Researcher: This site on a HEPN AbiU2-like domain-containing protein from Gammaproteobacteria is mostly helical, with aromatic rings beside polar and charged groups. How does a nanobody cover the greasy parts without stranding the polar ones away from water?

Target: MNDEFRTVTDISSSLNEFKKLISSNIFNQPDNPFFKSALIHLLILSRDLTQKSYIKGKTIDFTDDMVVTDKIKNVTFLIKHARDAVCHIDSQNHVLCKENNIMFSFNVIFGKGTLAQIGDLTMTSDYDDDICIFFGDQKIYLVRHIIRAVKEAELYLKEYYKNTEYSFFLSNC

Starting nanobody: EVQLVESGGGLVQTGDSLRLSCAASGSTVTILSAAWFRQAPGKQRELVARVDKDGSTTYADFAKVRFTISRDTAKQTVYLQMSSLRPEDTAVYYCAVKTESGGYWGQGTQVTVSS

Predicted starting complex, target first:
């Protein structure tokens, strides 16, 4: 089995699992005991797919609805930092305010609202039709960031392999 | 792990027919979609025919009239019926399948068509 075929099968697997999770009812159920696990799984899958798009020549790089920083320059970096924050308890991505040494665990708002105000930092979700995840002083939206970034990566990766023998393995994702 | 075994290749004359078979080992897997590819010396591997989960088929232009892909879902076996073979059909023919557990290639079977 060559390395390119392994890459294609990993893409296919991640796309299929992502789509199964998105089509499930879990993200409409804030009290579901598997909600956070499913969201962590989506972040892992979306990080995998955006990284594969980057490796194959296209960075998914939109900046809509996010705060651009030196570390978080676009949605690809935002997804990486969100995935790192939920996977590592000692990550600096959890640090909400270094001056007050306040730490904030992974939190979610369904729809529009304010999670907290800590000092001058207000943690607000701006959209009624989305789910906002907060990590440190950053936020990521399920639809506007995660789903959109994965769709853009999917379109690029399918185009990249379109005229190859590997397109067969991506065609039913 | 799924393993695919192609058979039915060989040396034939222009105008002959061959039937290629691709069997999945263990018979416990469910083939969702399948395809035949071929690779002639010095060329890239190219699609010959595919069959999707819903039974729909797609053929390369060179294969539309002369080749038929089919599958036996009870035996989890994929076939390529090749008719009116020409020297330019000489290639190694590869089976490809997609299952719930992933995608797989066969090892290939040689088809040689002499003039």
């Amino acid at each position: 089995m060559n390395d390119e075929f392994r890459t294609v099968t990993d893409i296919s697997s991640s796309l299929n699992e992502f789509k199964k999770l998105i089509s499930s009812n879990i993200f409409n159920q804030p009290d579901n005991p598997f909600f956070k696990s499913a969201l962590i799984h989506l972040l892992i899958l979306s990080r995998d797919l955006t990284q594969k798009s980057y490796i194959k020549g296209k960075t998914i790089d939109f900046t809509d609805d996010m705060v651009v920083t030196d570390k978080i320059k676009n949605v690809t970096f935002l997804i990486k930092h969100a995935r790192d924050a939920v996977c590592h308890i000692d990550s600096q991505n959890h640090v909400l305010c270094k001056e007050n040494n306040i730490m904030f665990s992974f939190n979610v708002i369904f729809g529009k609202g304010t999670l907290a105000q800590i000092g001058d930092l207000t943690m607000t979700s701006d959209y009624d039709d989305d789910i906002c995840i907060f990590f440190g002083d950053q936020k990521i939206y399920l639809v506007r960031h995660i789903i959109r970034a994965v769709k853009e990566a999917e379109l690029y990766l399918k185009e990249y392999y379109k005229n190859t023998e590997y397109s067969f393995f991506l065609s039913n994702c | 792990e799924v393993q695919l075994v192609e058979s039915g290749g060989g040396l034939v004359q222009t105008g002959d027919s061959l039937r290629l078979s691709c069997a999945a080992s263990g018979s416990t897997v469910t083939i969702l979609s399948a395809a035949w590819f071929r690779q002639a010396p010095g060329k890239q591997r190219e699609l010959v025919a595919r069959v999707d989960k819903d039974g729909s088929t797609t053929y390369a232009d060179f294969a539309k009239v002369r080749f038929t892909i089919s599958r036996d879902t009870a035996k989890q076996t994929v076939y390529l019926q090749m008719s009116s073979l020409r020297p330019e059909d000489t290639a190694v023919y590869y089976c490809a399948v997609k299952t719930e557990s992933g995608g797989y290639w066969g090892q290939g079977t040689q088809v040689t068509v002499s003039s």

Modeller: Initially, the nanobody gathers around the target's Phe168 and Phe169, also reaching Phe5, Glu165 and Ser171. Numbering is sequential along each chain, not an antibody scheme. Every verdict on binding comes from assessing predicted structures, so neither structures nor outcomes are measured. Each trial is compared with the parent, the best design so far.

Researcher: In the binder's CDR3 loop, Ala96 rests against target Phe168 and Phe169. What does Ala96 to Met do?

Modeller: It is predicted to diminish binding sharply, and no reliable pose emerges. Methionine probably needs more room than the rings allow. Ala96 stays.

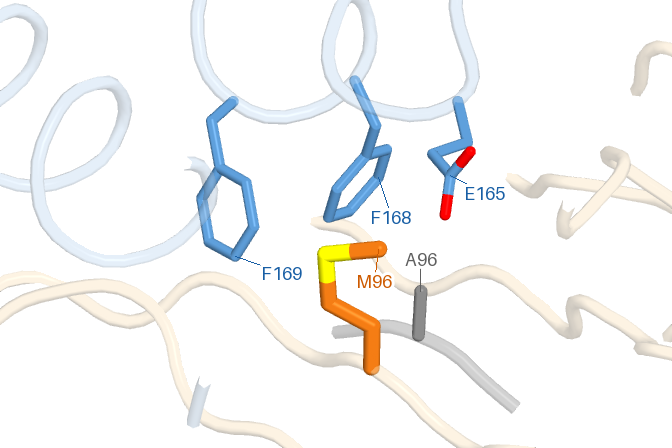
Binder Ala96 to Met, with the old side chain gray, the new one orange, and target Glu165, Phe168 and Phe169 blue. The close-ups each come from a single predicted structure, whose polar contacts are dashed; only those that persist from model to model count as bonds in the text.

Researcher: Gly103, also in CDR3, grazes target Phe5, Thr9 and Phe169. How about Gly103 to Tyr?

Modeller: Predicted affinity decreases greatly, so glycine remains. The binding pose is uncertain, but a large ring may be hard to accommodate here.

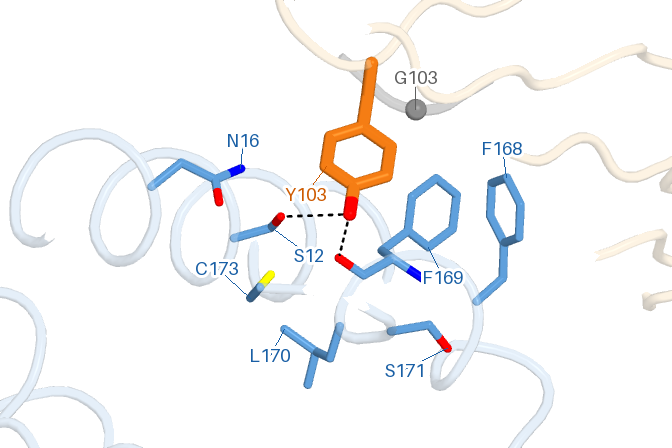
Binder Gly103 to Tyr, with target residues including Ser12, Asn16 and Phe169.

Researcher: And Gly103 to Val, beside those same target residues?

Modeller: The modelled interaction again gets much weaker, with no dependable pose. Valine's branched, nonpolar side chain may suit this partly polar spot poorly. The parent stands.

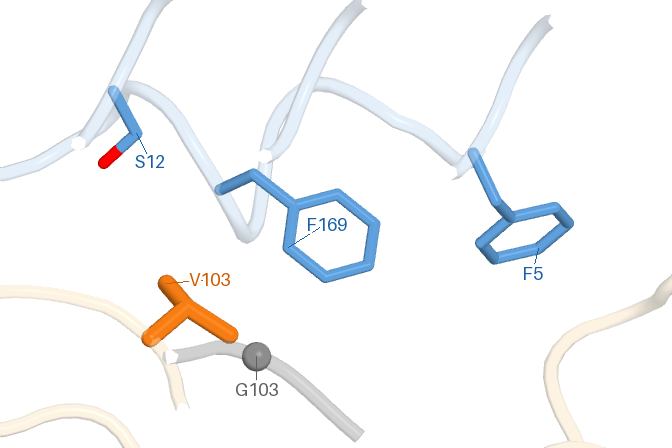
Binder Gly103 to Val, with target Phe5, Ser12 and Phe169.

Researcher: Ala34 in CDR1 only brushes target Phe168. What happens with Ala34 to Arg?

Modeller: This is predicted to boost binding and is carried forward. Arginine itself still hardly meets Phe168, but binder Glu100 gains a backbone hydrogen bond with target Asn16 and a salt bridge to Lys20. The benefit seems indirect, perhaps through the positioning of CDR3.

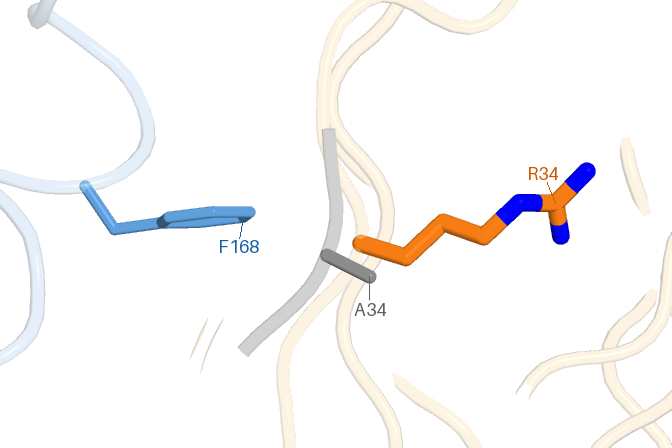
Binder Ala34 to Arg, with target Phe168.

Researcher: Given those links to target Asn16 and Lys20, what about Glu100 to Asp?

Modeller: Predicted binding is essentially unchanged. Aspartate keeps both links and also lies against Lys20, suggesting that either acid can reach the positive charge. The parent retains Glu100.

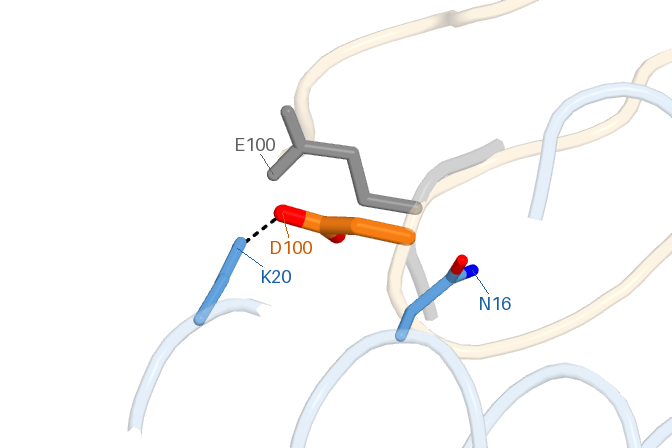
Binder Glu100 to Asp, with target Asn16 and Lys20.

Researcher: Back at the fringe of target Phe168, how does binder Arg34 to Lys fare?

Modeller: Predicted affinity holds about level, and contact with the ring remains marginal. Either long, positive side chain appears to serve. Arg34 stays.

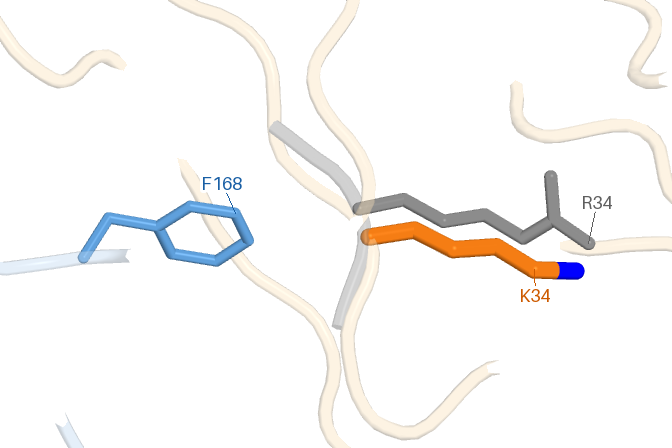
Binder Arg34 to Lys, with target Phe168.

Researcher: In this parent, Lys98 of CDR3 lies against target Phe168 and Phe169 and hydrogen-bonds to the Ser171 backbone. What follows from Lys98 to Ala?

Modeller: The mutation is expected to enhance affinity, and it joins the parent. Alanine gives up the hydrogen bond but still touches both rings. Meanwhile, target Asn172 gains a contact with binder Leu32 and a hydrogen bond with binder Arg50. Removing a long, charged group beside the rings may let the surfaces settle together.

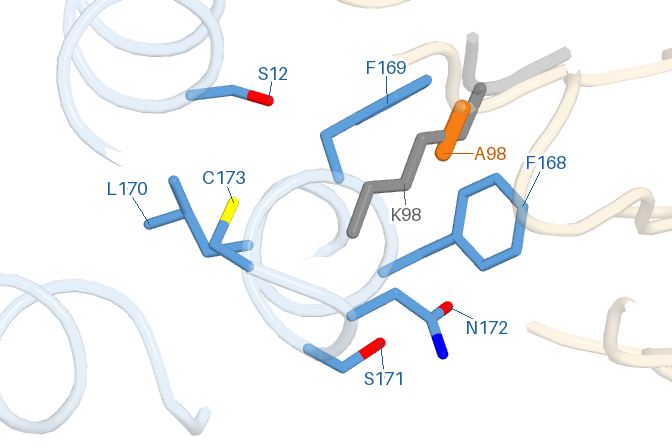
Binder Lys98 to Ala, with target residues including Phe168, Phe169, Ser171 and Asn172.

Researcher: Arg50 in CDR2 now contacts target Phe168 and hydrogen-bonds to Ser171 and Asn172. What about Arg50 to Tyr?

Modeller: Predicted binding is greatly reduced. Tyrosine keeps the ring contact but makes neither hydrogen bond, and binder framework residues Arg45 and Trp105 lose their packing against target Glu165. Arginine, which stays, probably seats the binder by combining a nonpolar stem with a hydrogen-bonding tip.

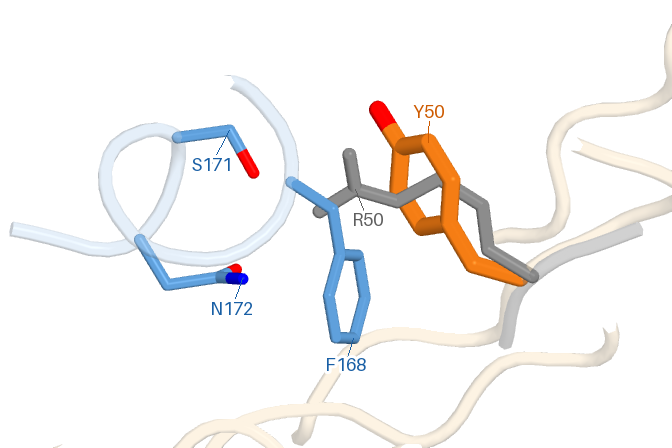
Binder Arg50 to Tyr, with target Phe168, Ser171 and Asn172.

Researcher: Binder Gly103 still just skims target Phe5, Thr9 and Phe169. What does Gly103 to Ser give?

Modeller: A much weaker modelled interaction, without a trustworthy pose, so glycine is kept. Serine is small and polar, so bulk and greasiness cannot explain every loss here.

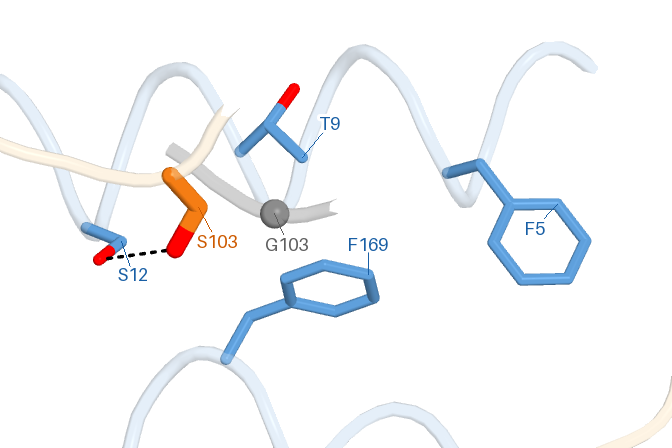
Binder Gly103 to Ser, with target Phe5, Thr9, Ser12 and Phe169.

Researcher: And binder Arg34 to Gly, where the arginine scarcely reaches target Phe168?

Modeller: Predicted affinity decreases steeply, and the binder cannot be placed with confidence. Glycine's flexibility may loosen the structure supporting the binding loops. Arg34 is retained.

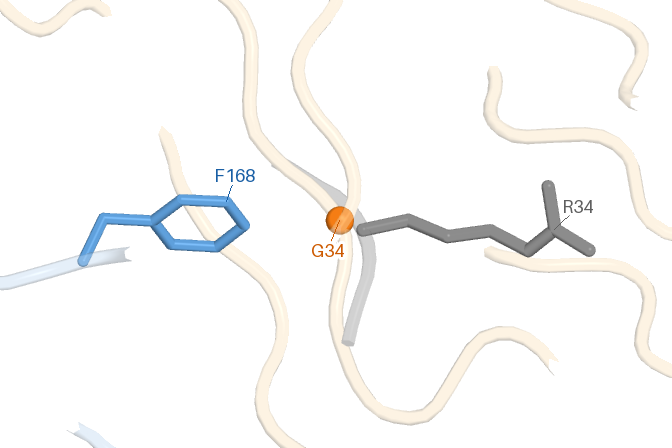
Binder Arg34 to Gly, with target Phe168.

Researcher: Its CDR1 neighbour Ser33 sits against target Phe168. What is the effect of Ser33 to Thr?

Modeller: It is expected to reduce affinity substantially, although threonine keeps that contact and adds a hydrogen bond to target Asn172. The contacts don't explain the loss; the extra methyl group might fit awkwardly. Serine stays.

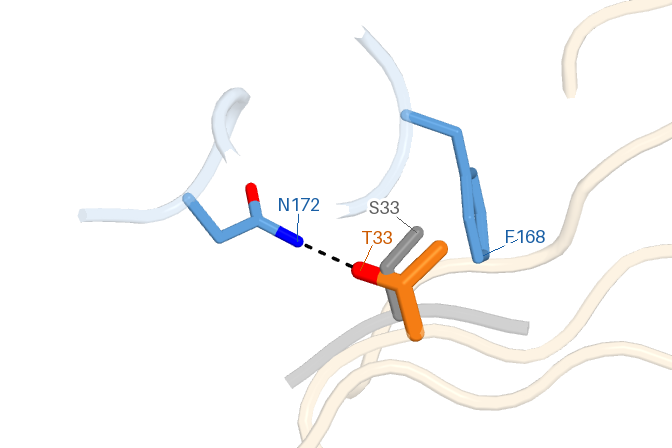
Binder Ser33 to Thr, with target Phe168 and Asn172.

Researcher: Asp52 in CDR2 makes only glancing contact with target Asn172. How about Asp52 to Leu?

Modeller: Predicted binding is reduced, so the mutation is dropped. Leucine is just as peripheral, but binder Arg50 loses its hydrogen bond to Asn172. The aspartate's negative charge may help orient that arginine.

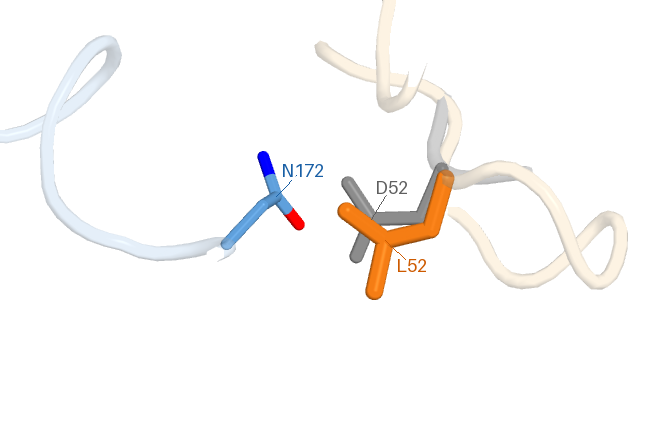
Binder Asp52 to Leu, with target Asn172.

Researcher: What about binder Gly103 to Asn, where glycine lightly touches target Phe5, Thr9 and Phe169?

Modeller: Predicted affinity increases, making this the new parent. Asparagine nestles against Phe5 and Phe169 and hydrogen-bonds to target Thr9 and Ser12, while binder Ser101 gains a backbone hydrogen bond with target Ser13. The amide seems to have a reach and bonding geometry that serine lacks. The same may apply to tyrosine and valine, though they are judged on an earlier parent.

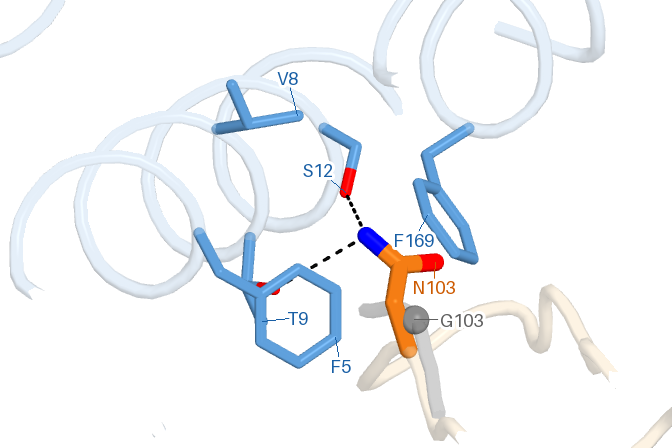
Binder Gly103 to Asn, with target Phe5, Val8, Thr9, Ser12 and Phe169.

Researcher: Returning to the binder serine against target Phe168, what does Ser33 to Ala do?

Modeller: The modelled interaction is about as strong as before. Alanine preserves the ring contact, and binder Asn103 picks up packing against target Thr9. Taken with threonine, this suggests that small size matters more than the hydroxyl. The parent keeps Ser33.

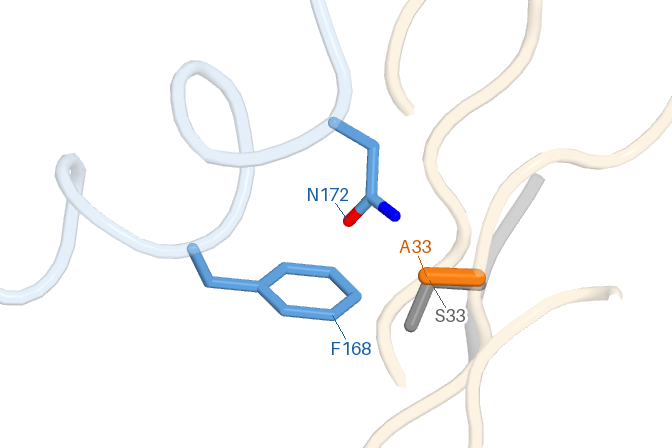
Binder Ser33 to Ala, with target Phe168 and Asn172.

Researcher: Binder Asn103 touches target Phe5 and Phe169 and hydrogen-bonds to Thr9 and Ser12. What happens with Asn103 to Asp?

Modeller: That is predicted to diminish binding severely, leaving no reliable pose. Aspartate has a similar shape, but its side chain cannot donate hydrogen bonds and would bring a negative charge beside the rings. Either could account for the loss. Asparagine stays.

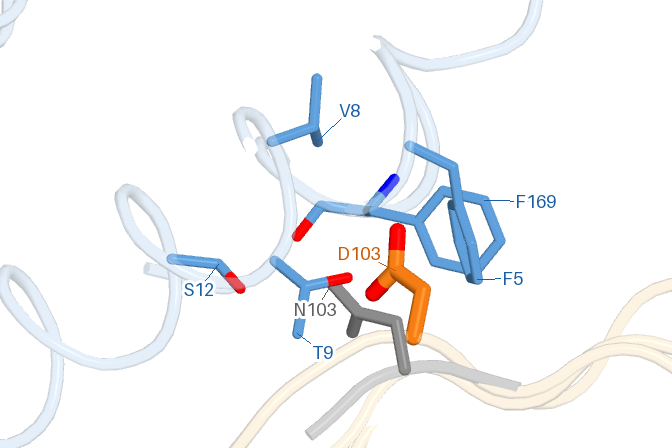
Binder Asn103 to Asp, laid onto the parent's pose, with target Phe5, Val8, Thr9, Ser12 and Phe169.

Researcher: Which design comes out best overall?

Modeller: The one combining Ala34 to Arg, Lys98 to Ala and Gly103 to Asn. Its predicted binding is greatly improved over the start, and its interface is modelled with confidence.

Final nanobody: EVQLVESGGGLVQTGDSLRLSCAASGSTVTILSRAWFRQAPGKQRELVARVDKDGSTTYADFAKVRFTISRDTAKQTVYLQMSSLRPEDTAVYYCAVATESGNYWGQGTQVTVSS

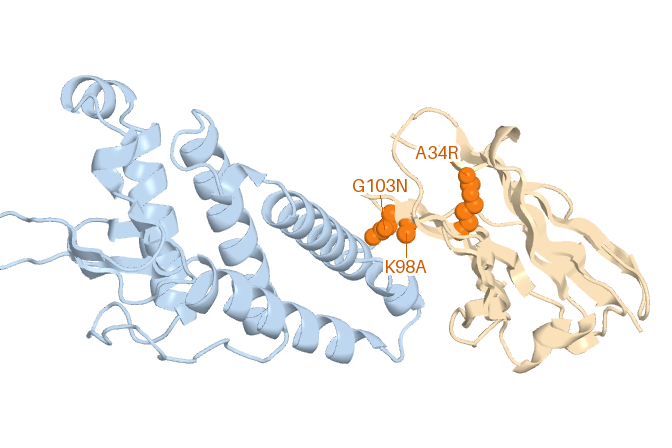
The whole final complex, with the target pale blue, the binder pale orange and side chains that differ from the start as orange spheres.

Researcher: So what does this target want from a binder?

Modeller: The predictions favor small side chains around target Phe168 and Phe169: alanine at binder positions 96 and 98, and serine or alanine at 33. Binder Ala35, Phe37, Arg45 and Trp105 complete the packing around those rings and target Glu165, though no trial tests them.

Around that core, they favor well-matched polar groups. Binder Arg50 bonds to target Ser171, perhaps supported by binder Asp52. A neutral asparagine at 103 pairs with target Thr9 and Ser12, and either acid at 100 meets target Lys20. Arginine or lysine at binder position 34 appears to help indirectly.

In the binder, they argue against methionine at 96, lysine at 98, threonine at 33, glycine at 34, tyrosine at 50 and leucine at 52. Position 103 is especially selective: tyrosine, valine, serine and aspartate all sharply reduce predicted binding, whereas asparagine can both lie against the target's rings and pair with its neighbouring hydroxyl-bearing residues.